# Side-chain replacements in a minibinder against a DUF4402 protein

The target is a DUF4402 domain-containing protein from an Alphaproteobacteria bacterium.

Target sequence: MRKYFLLSAVALLAATNVNATYQAQDELVVNAEVAYAVDLNCSALDFGKIIMKVNPTQDSTVTIFDGVDGFTGDILDVQGGNQATCDSDKMNSTIGTAEDTSVVLSHESTADKLSATITQTYDNWFGGTLTIPAGSPSGKYTGTTTVTVTFE

Starting binder sequence: HEREKIAKIKRIIRRAKKRLKEFEKKFRKNSPGEKEEEVKAKIKKRKKRVKKALKKFLKLLFPDIDDDVIDKLVDEFLDS

Folding the sequences together gives this model.
Amino acid sequence: MRKYFLLSAVALLAATNVNATYQAQDELVVNAEVAYAVDLNCSALDFGKIIMKVNPTQDSTVTIFDGVDGFTGDILDVQGGNQATCDSDKMNSTIGTAEDTSVVLSHESTADKLSATITQTYDNWFGGTLTIPAGSPSGKYTGTTTVTVTFE
Amino acid sequence: HEREKIAKIKRIIRRAKKRLKEFEKKFRKNSPGEKEEEVKAKIKKRKKRVKKALKKFLKLLFPDIDDDVIDKLVDEFLDS
Repeated sequence: MRKYFLLSAVALLAATNVNATYQAQDELVVNAEVAYAVDLNCSALDFGKIIMKVNPTQDSTVTIFDGVDGFTGDILDVQGGNQATCDSDKMNSTIGTAEDTSVVLSHESTADKLSATITQTYDNWFGGTLTIPAGSPSGKYTGTTTVTVTFE
Repeated sequence: HEREKIAKIKRIIRRAKKRLKEFEKKFRKNSPGEKEEEVKAKIKKRKKRVKKALKKFLKLLFPDIDDDVIDKLVDEFLDS
């Protein structure tokens, strides 16, 4: 325990207060938070193969909560599809949360795009809703996004 | 037909309830030594988020079913 090191500097400075100089001292609280990204290993969110009516006239949707749970609009059937699951050691022992986000899916050969929302459903599962505008060309649509999981 | 849609809604909710029980079991296994009251609070918070998401998705899937009916079904069956 060092009981004398605080006396030498402060006492000398306090003795020079003759020129109407005012000294005020208080503890400045300094805080910092260092956070690290968690390594996540996620499977793909796959909306499946979507079979459309020949001449769609409205927006159509596919919804995944626990697998493909349904579809609306001018869709005849959805084949396959699956929710994403993400794994991390931290998700096994803490509660992680992710806010809803969106992703743009690009057509394999045209400039056409689809949009999807992404929603955390269970602890490490991600579902969402894909929207398909009327007139969207057939083919494969893919996109990527970053899922940000906040641990408490 | 509304009766068939209600039956499908109930099936989706039952599946979600099963998944939440699986989550709770996994979470408790991975949280040895935590106080029971803290574990319960964390599970309750996650169940609330899942309930909110499920209500949103069911309303999108069944726009012709009254939102109040969907809300009640989710609350009654998921919380029971």

All structures and binding outcomes here come from computed models of the complex, not from measurements.

## Step 1: F27M

With F27M installed, the binder is predicted to be inferior to its parent, the starting design. In helix 1, F27 lies against target S93, T94 and I95, whereas methionine reaches only I95. Binder R49 also loses its hydrogen bond to the backbone of target A98. A broad ring probably covers this stretch better than a flexible chain, and F27 stays.

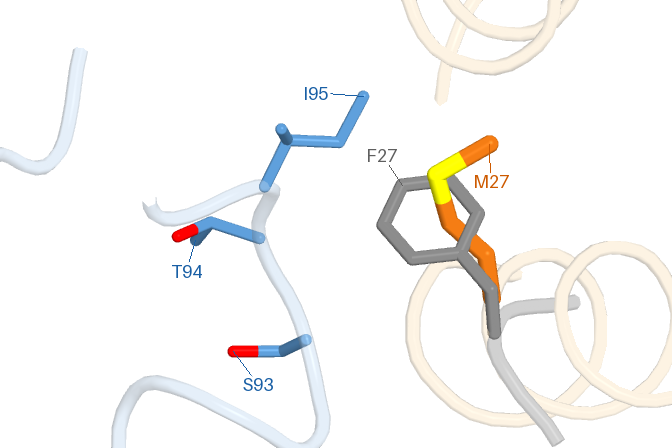
F27M beside target S93, T94 and I95, with the old side chain gray, the new one orange and target residues blue. These views use one predicted model apiece and draw its polar contacts as dashes; the description keeps to bonds found in a majority of the models.

## Step 2: L54V and F57M

These helix 2 replacements are roughly neutral for predicted affinity. Valine keeps leucine's contact with target F65. Methionine retains target T63 and F65 and adds D69, but gives up I64, T119 and G128. Somewhat smaller hydrophobic side chains appear tolerable here, but the parent is kept.

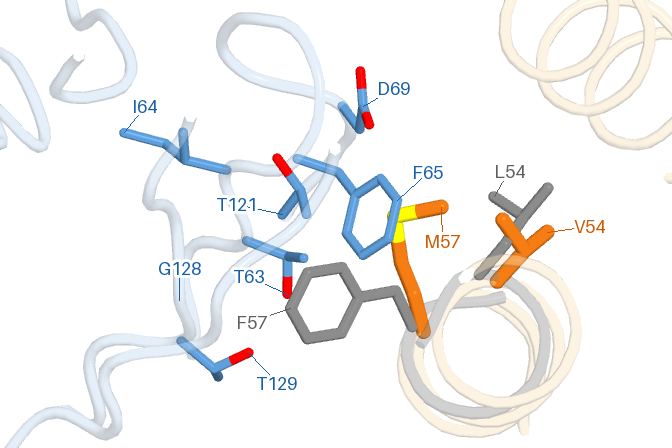
L54V and F57M near target T63, I64, F65, D69 and G128.

## Step 3: K8Y, R19V and K42Y

Introducing these replacements sharply decreases predicted affinity, leaving no reliable binding arrangement. In the parent, K8 grazes target D69, K42 rests on target I95, and R19 forms a salt bridge with target D66 while lying against Y122 and W125. Valine lacks arginine's charge and reach, a plausible cause, although the effects cannot be separated. The parent stands.

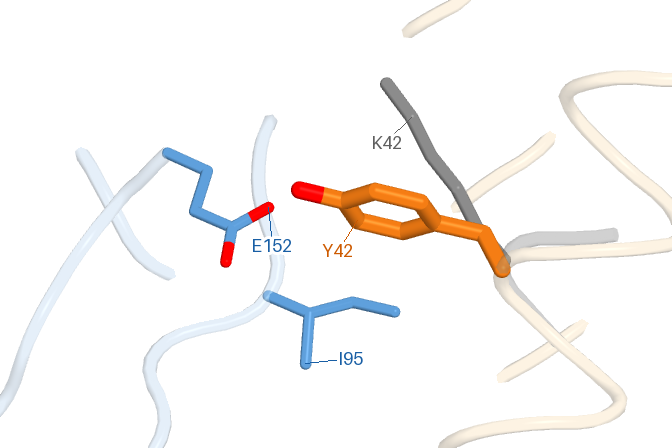
K42Y with target I95 and E152.

## Step 4: L60I

A first look at L60I suggests that it helps modelled binding. L60, in helix 2, only skims target T72 and T129, whereas isoleucine settles against T129. Its branch near the backbone may suit the threonine surface, but contacts also shift elsewhere: binder F23 leaves target I95 for Y122 and W125. Either change could contribute. L60I is carried into the new parent.

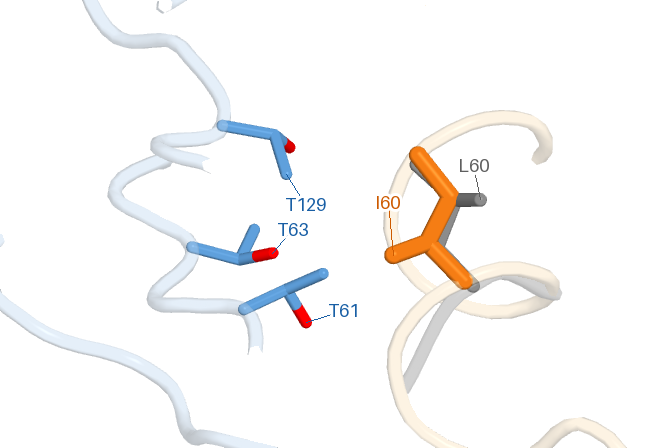
L60I beside target T61, T63 and T129.

## Step 5: F23L, R49I and L61I

Together, these replacements within the binding region have little influence on predicted binding. L23 keeps target Y122 but loses the ring's contacts with D123 and W125. I49 meets target Q120 as arginine does, and I61 preserves leucine's contacts with target T63, D69 and G70. A neutral total can conceal opposing effects. None of the replacements is retained.

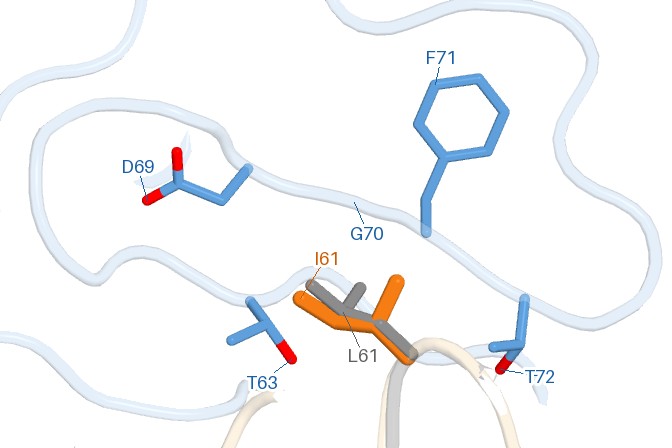
L61I among target T63, D69, G70, F71 and T72.

## Step 6: R19E

With R19E installed, the binder is expected to be far inferior, and it cannot be placed reliably on the target. This lone replacement isolates R19 of helix 1, which pairs with target D66 and leans on the rings of Y122 and W125. Glutamate is shorter and presumably turns attraction to that aspartate into repulsion. The parent keeps arginine.

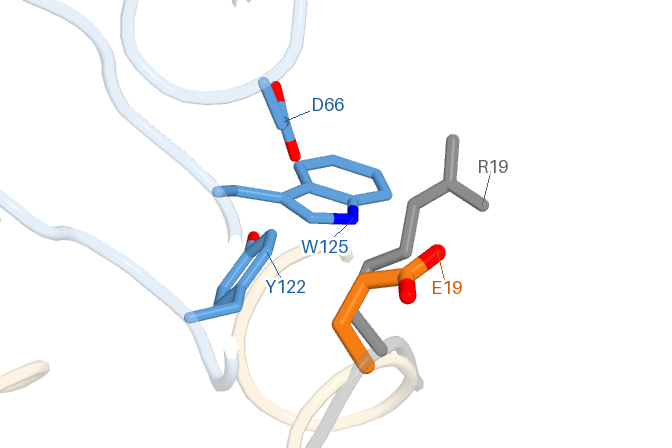
R19E with target D66, Y122 and W125.

## Step 7: K8R and V74I

The K8R and V74I replacements reduce predicted affinity. R8 forms a hydrogen bond to the backbone of target D69, which lysine only brushes. Position 74, in helix 3, has no lasting target contact before or after. Elsewhere, binder F23 loses target Y122 and W125, while binder R46 and R49 gain bonds to the target backbone. The lost aromatic packing may outweigh the new bonds, and the pair is dropped.

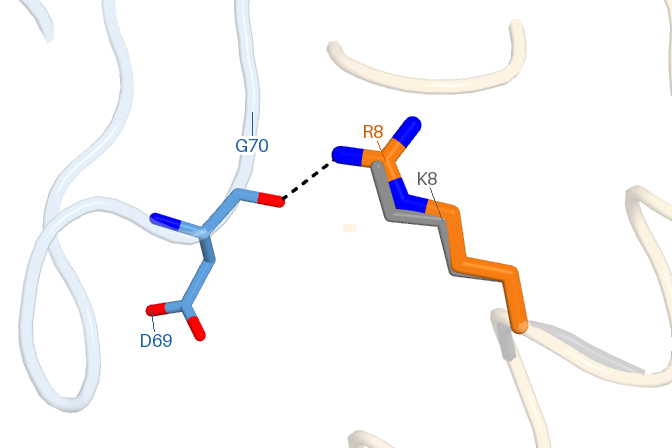
K8R near target D69 and G70.

## Step 8: L54P

Introducing L54P greatly decreases computed affinity, and no dependable complex emerges. L54 sits within helix 2 against target F65. Since valine is tolerated here in step 2, the likely problem is the backbone: proline cannot donate a helical hydrogen bond and may distort the helix. Leucine stays.

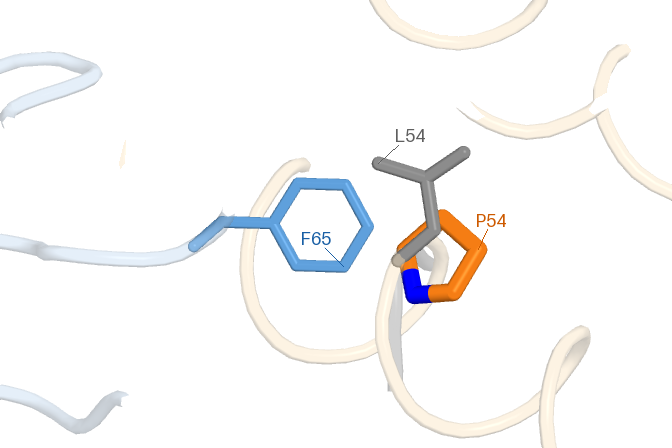
L54P beside target F65.

## Step 9: L61A

In the prediction, L61A seems to hurt binding severely. Leucine in helix 2 fits against target T63, D69 and G70, while alanine scarcely reaches T63, G70 and T72. Binder R15 also loses a salt bridge to target D66. A methyl group is probably too small to fill the space over the target's glycine, and the parent is unchanged.

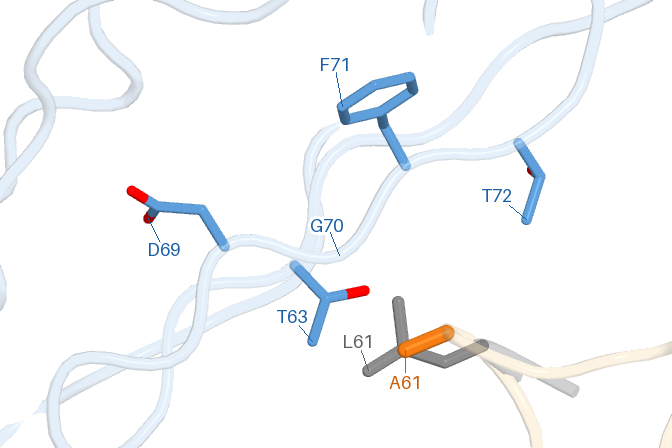
L61A facing target T63, D69, G70 and T72.

## Step 10: N30K, S31N and I43K

These replacements in and around the binding region favor predicted binding. K30 stays against target N92 but loses asparagine's hydrogen bond to its backbone. In the adjoining loop, N31 takes over that bond and rests on target S93, which serine hardly reaches. Position 43 makes no persistent target contact in either form.

Binder K42, K45 and R49 gain hydrogen bonds to the backbone of target S93, I95 and G96, respectively, while K45 gives up its salt bridge to target E152. A better polar fit along this stretch may explain the gain, though no single replacement can be credited. All three enter the parent.

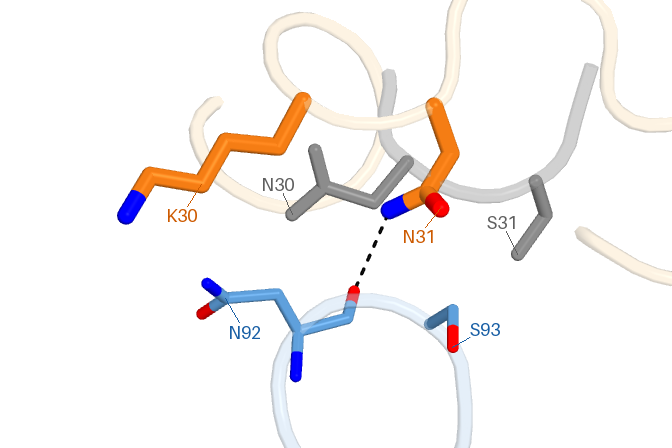
N30K and S31N beside target N92 and S93.

## Step 11: R15E and R19E

With both glutamates installed, the binder is predicted to be much poorer and has no credible docking position. In the parent, R15 bonds to the backbone of target D66 and pairs with D69, while binder R19 pairs with target D66. Reversing both charges probably sets an acidic face of helix 1 against an acidic patch. Both arginines remain.

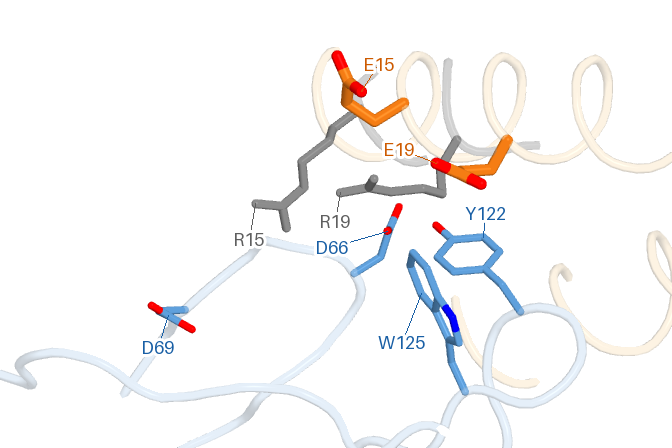
R15E and R19E with target D66, D69, Y122 and W125.

## Step 12: I12P, R19Q and R49N

These replacements strongly reduce predicted affinity and leave the binder's placement uncertain. In the parent, I12 grazes target D69, and R49 engages target G96, Q120 and D123. Glutamine at 19 cannot form the salt bridge to target D66, asparagine at 49 loses charge and length, and proline may disrupt helix 1. Any of these could contribute, and the parent is kept.

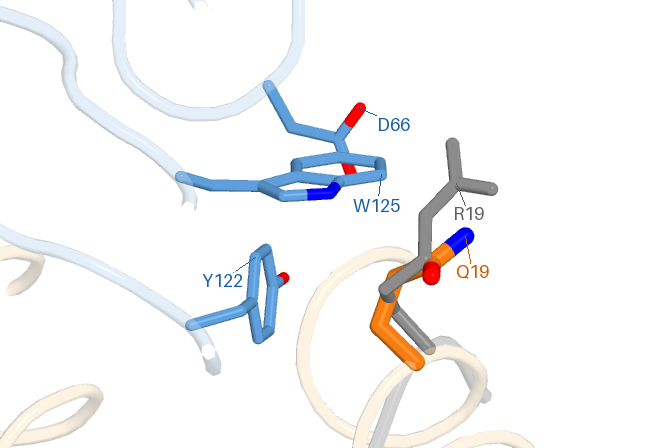
R19Q, with the variant laid onto the earlier design's pose, near target D66, Y122 and W125.

## Step 13: K45R and I60S

Introducing this pair into helix 2 leaves predicted affinity about the same. R45 loses lysine's hydrogen bond to the backbone of target I95 and merely brushes E152. S60 trades packing against target T129 for glancing contacts, while binder R46 gains contact with target I95. Firm packing at position 60 therefore seems dispensable in this combination. The parent retains K45 and I60.

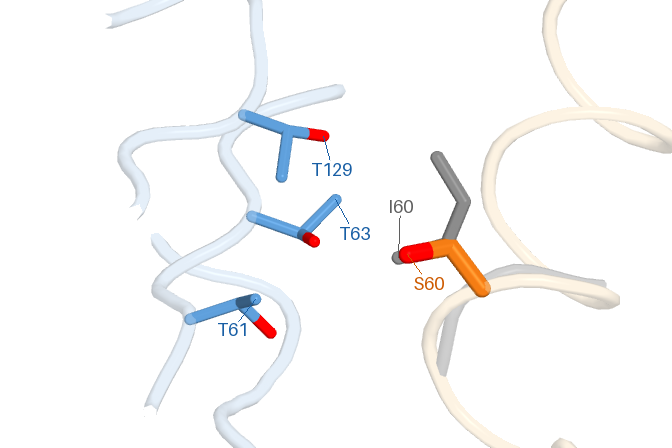
I60S beside target T61, T63 and T129.

## Step 14: F57W

As modelled, F57W appears to hurt binding badly. Tryptophan keeps phenylalanine's contacts with target T63, F65, T119 and G128 and adds I64, T121 and G127, while binder K42 loses its bond to the backbone of target S93. The contacts do not explain so large a loss. The bigger ring may crowd the target's strands, and F57 stays.

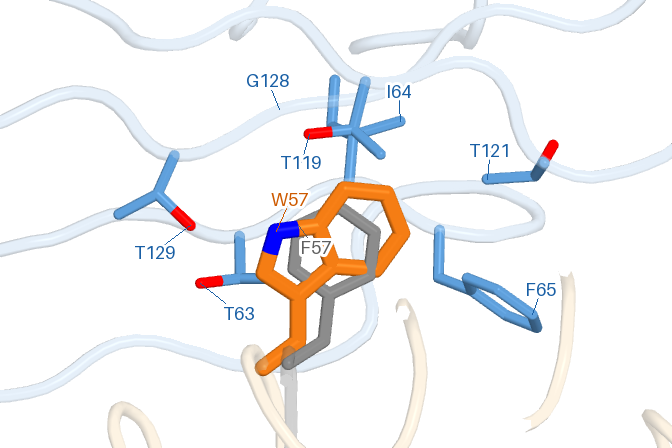
F57W among target T63, I64, F65, T119, T121 and G128.

## Step 15: I12L, R19F and K56R

These replacements within the binding region strongly disfavor predicted binding, yielding no trustworthy complex. In the parent, I12 is marginal to the interface, while K56 pairs with target D100 and hydrogen-bonds to T119. Phenylalanine at 19 might suit the target's aromatic rings but cannot form the salt bridge to D66. That explanation fits the other R19 variants, although I12L and K56R may contribute. The parent stands.

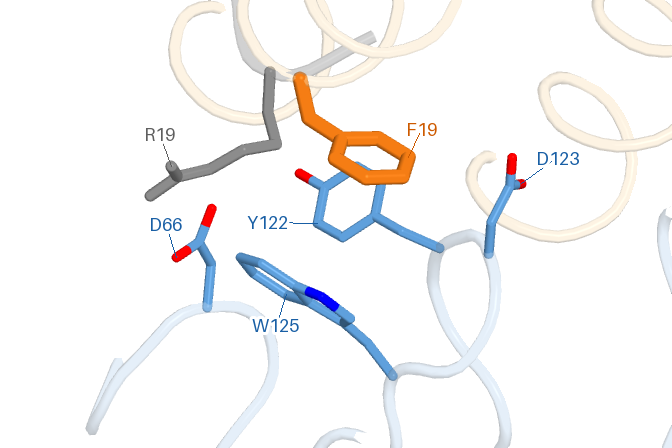
R19F, with the variant laid onto the earlier design's pose, near target D66, Y122, D123 and W125.

## Step 16: F23Y and K30G

With F23Y and K30G in helix 1, the binder is expected to be inferior. F23 contacts target Y122, D123 and W125, but tyrosine keeps only D123. Glycine loses lysine's contact with target N92. The added hydroxyl may displace the ring, or glycine may loosen the end of the helix. Neither replacement is kept.

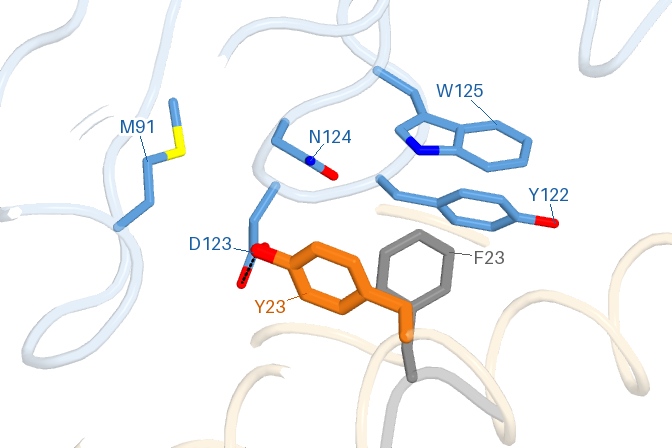
F23Y near target M91, Y122, D123 and W125.

## Step 17: K8R and R49I

The K8R and R49I replacements enhance predicted affinity. R8, like lysine, only grazes target D69. I49 keeps target Q120 but gives up arginine's backbone bond to G96 and salt bridge to D123. Meanwhile, binder R46 and A53 gain packing against target I95 and T121, respectively, and binder K30 hydrogen-bonds to target N92.

A compact side chain at 49 may let helix 2 sit more snugly. Each replacement appears earlier in a combination that brings no gain, so context seems to matter. Both enter the parent.

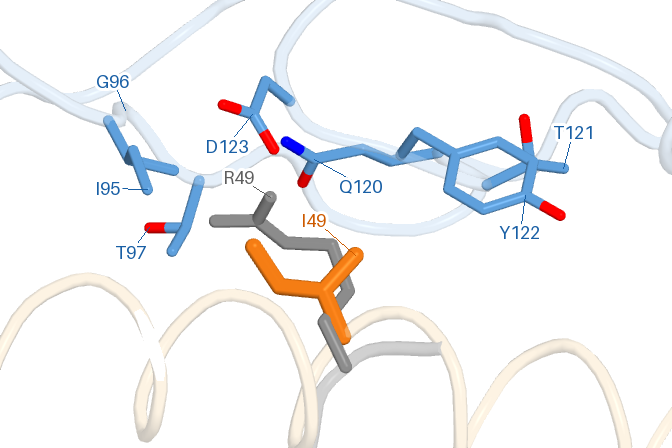
R49I with target I95, G96, Q120, T121 and D123.

## Step 18: I49H

Introducing I49H decreases computed affinity. Isoleucine rests on target Q120, whereas histidine only skims Q120 and T121. One helical turn away, binder A53 loses target F65 and T121. The flat, polar ring probably seats this part of helix 2 less well, and isoleucine stays.

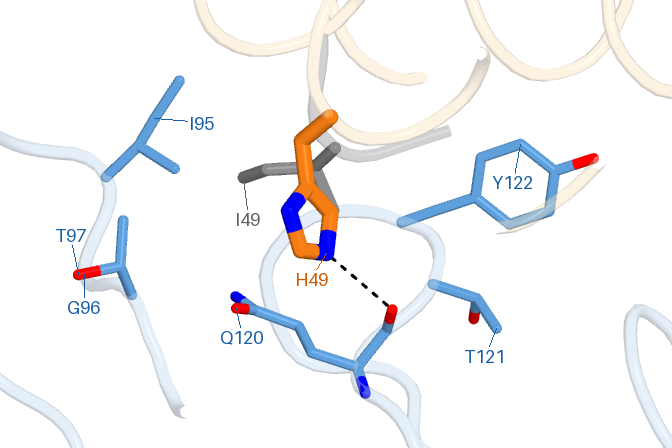
I49H near target Q120, T121 and Y122.

## Step 19: K56H and L61Y

In the model, this pair seems to hurt binding greatly. H56 loses lysine's salt bridge to target D100 and hydrogen bond to T119. Y61 contacts only target G70, where leucine also covers T63, D69 and F71. Histidine probably lacks the necessary reach and charge, and tyrosine may be too bulky, but their shares are unresolved. Both are dropped.

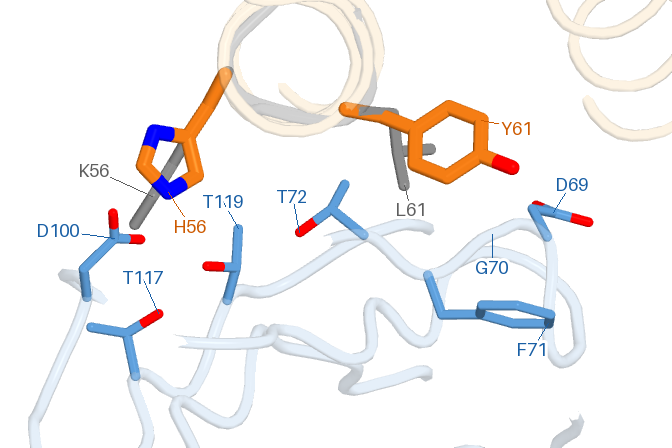
K56H and L61Y with target D69, G70, F71, D100 and T119.

## The final design and what the target favors

The best design carries K8R, N30K, S31N, I43K, R49I and L60I. It is predicted to bind far better than the starting design, with a confidently modelled interface.

Final binder sequence: HEREKIARIKRIIRRAKKRLKEFEKKFRKKNPGEKEEEVKAKKKKRKKIVKKALKKFLKILFPDIDDDVIDKLVDEFLDS

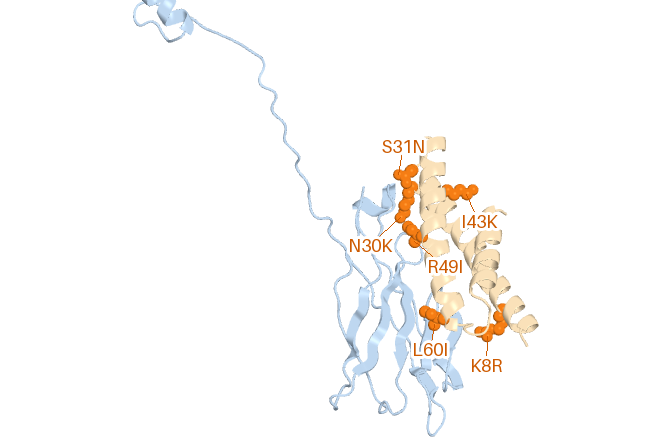
The whole final complex, with the target pale blue, the binder pale orange and side chains that differ from the start as orange spheres.

On binder helix 1, the predictions favor R15 and R19 facing target D66 and D69, with the clearest evidence for R19. They favor phenylalanine at 23 against target Y122 and W125, and at 27 beside target S93. Polar K30 and N31, adopted together with K43, suit target N92.

On helix 2, they favor a compact hydrophobic residue at 49 against target Q120, an aliphatic one at 54 against target F65, and K56 reaching target D100. Size matters over the target's strands: phenylalanine suits binder position 57 and leucine suits 61, with methionine and isoleucine, respectively, tolerated in combinations. Isoleucine is preferred to leucine at 60, though that position appears more forgiving.

The predictions argue against removing R19, facing the target's aspartates with acidic residues, putting proline in the contacting helices, enlarging 57 to tryptophan or shrinking 61 to alanine. They favor matched charge and shape over simply adding contacts.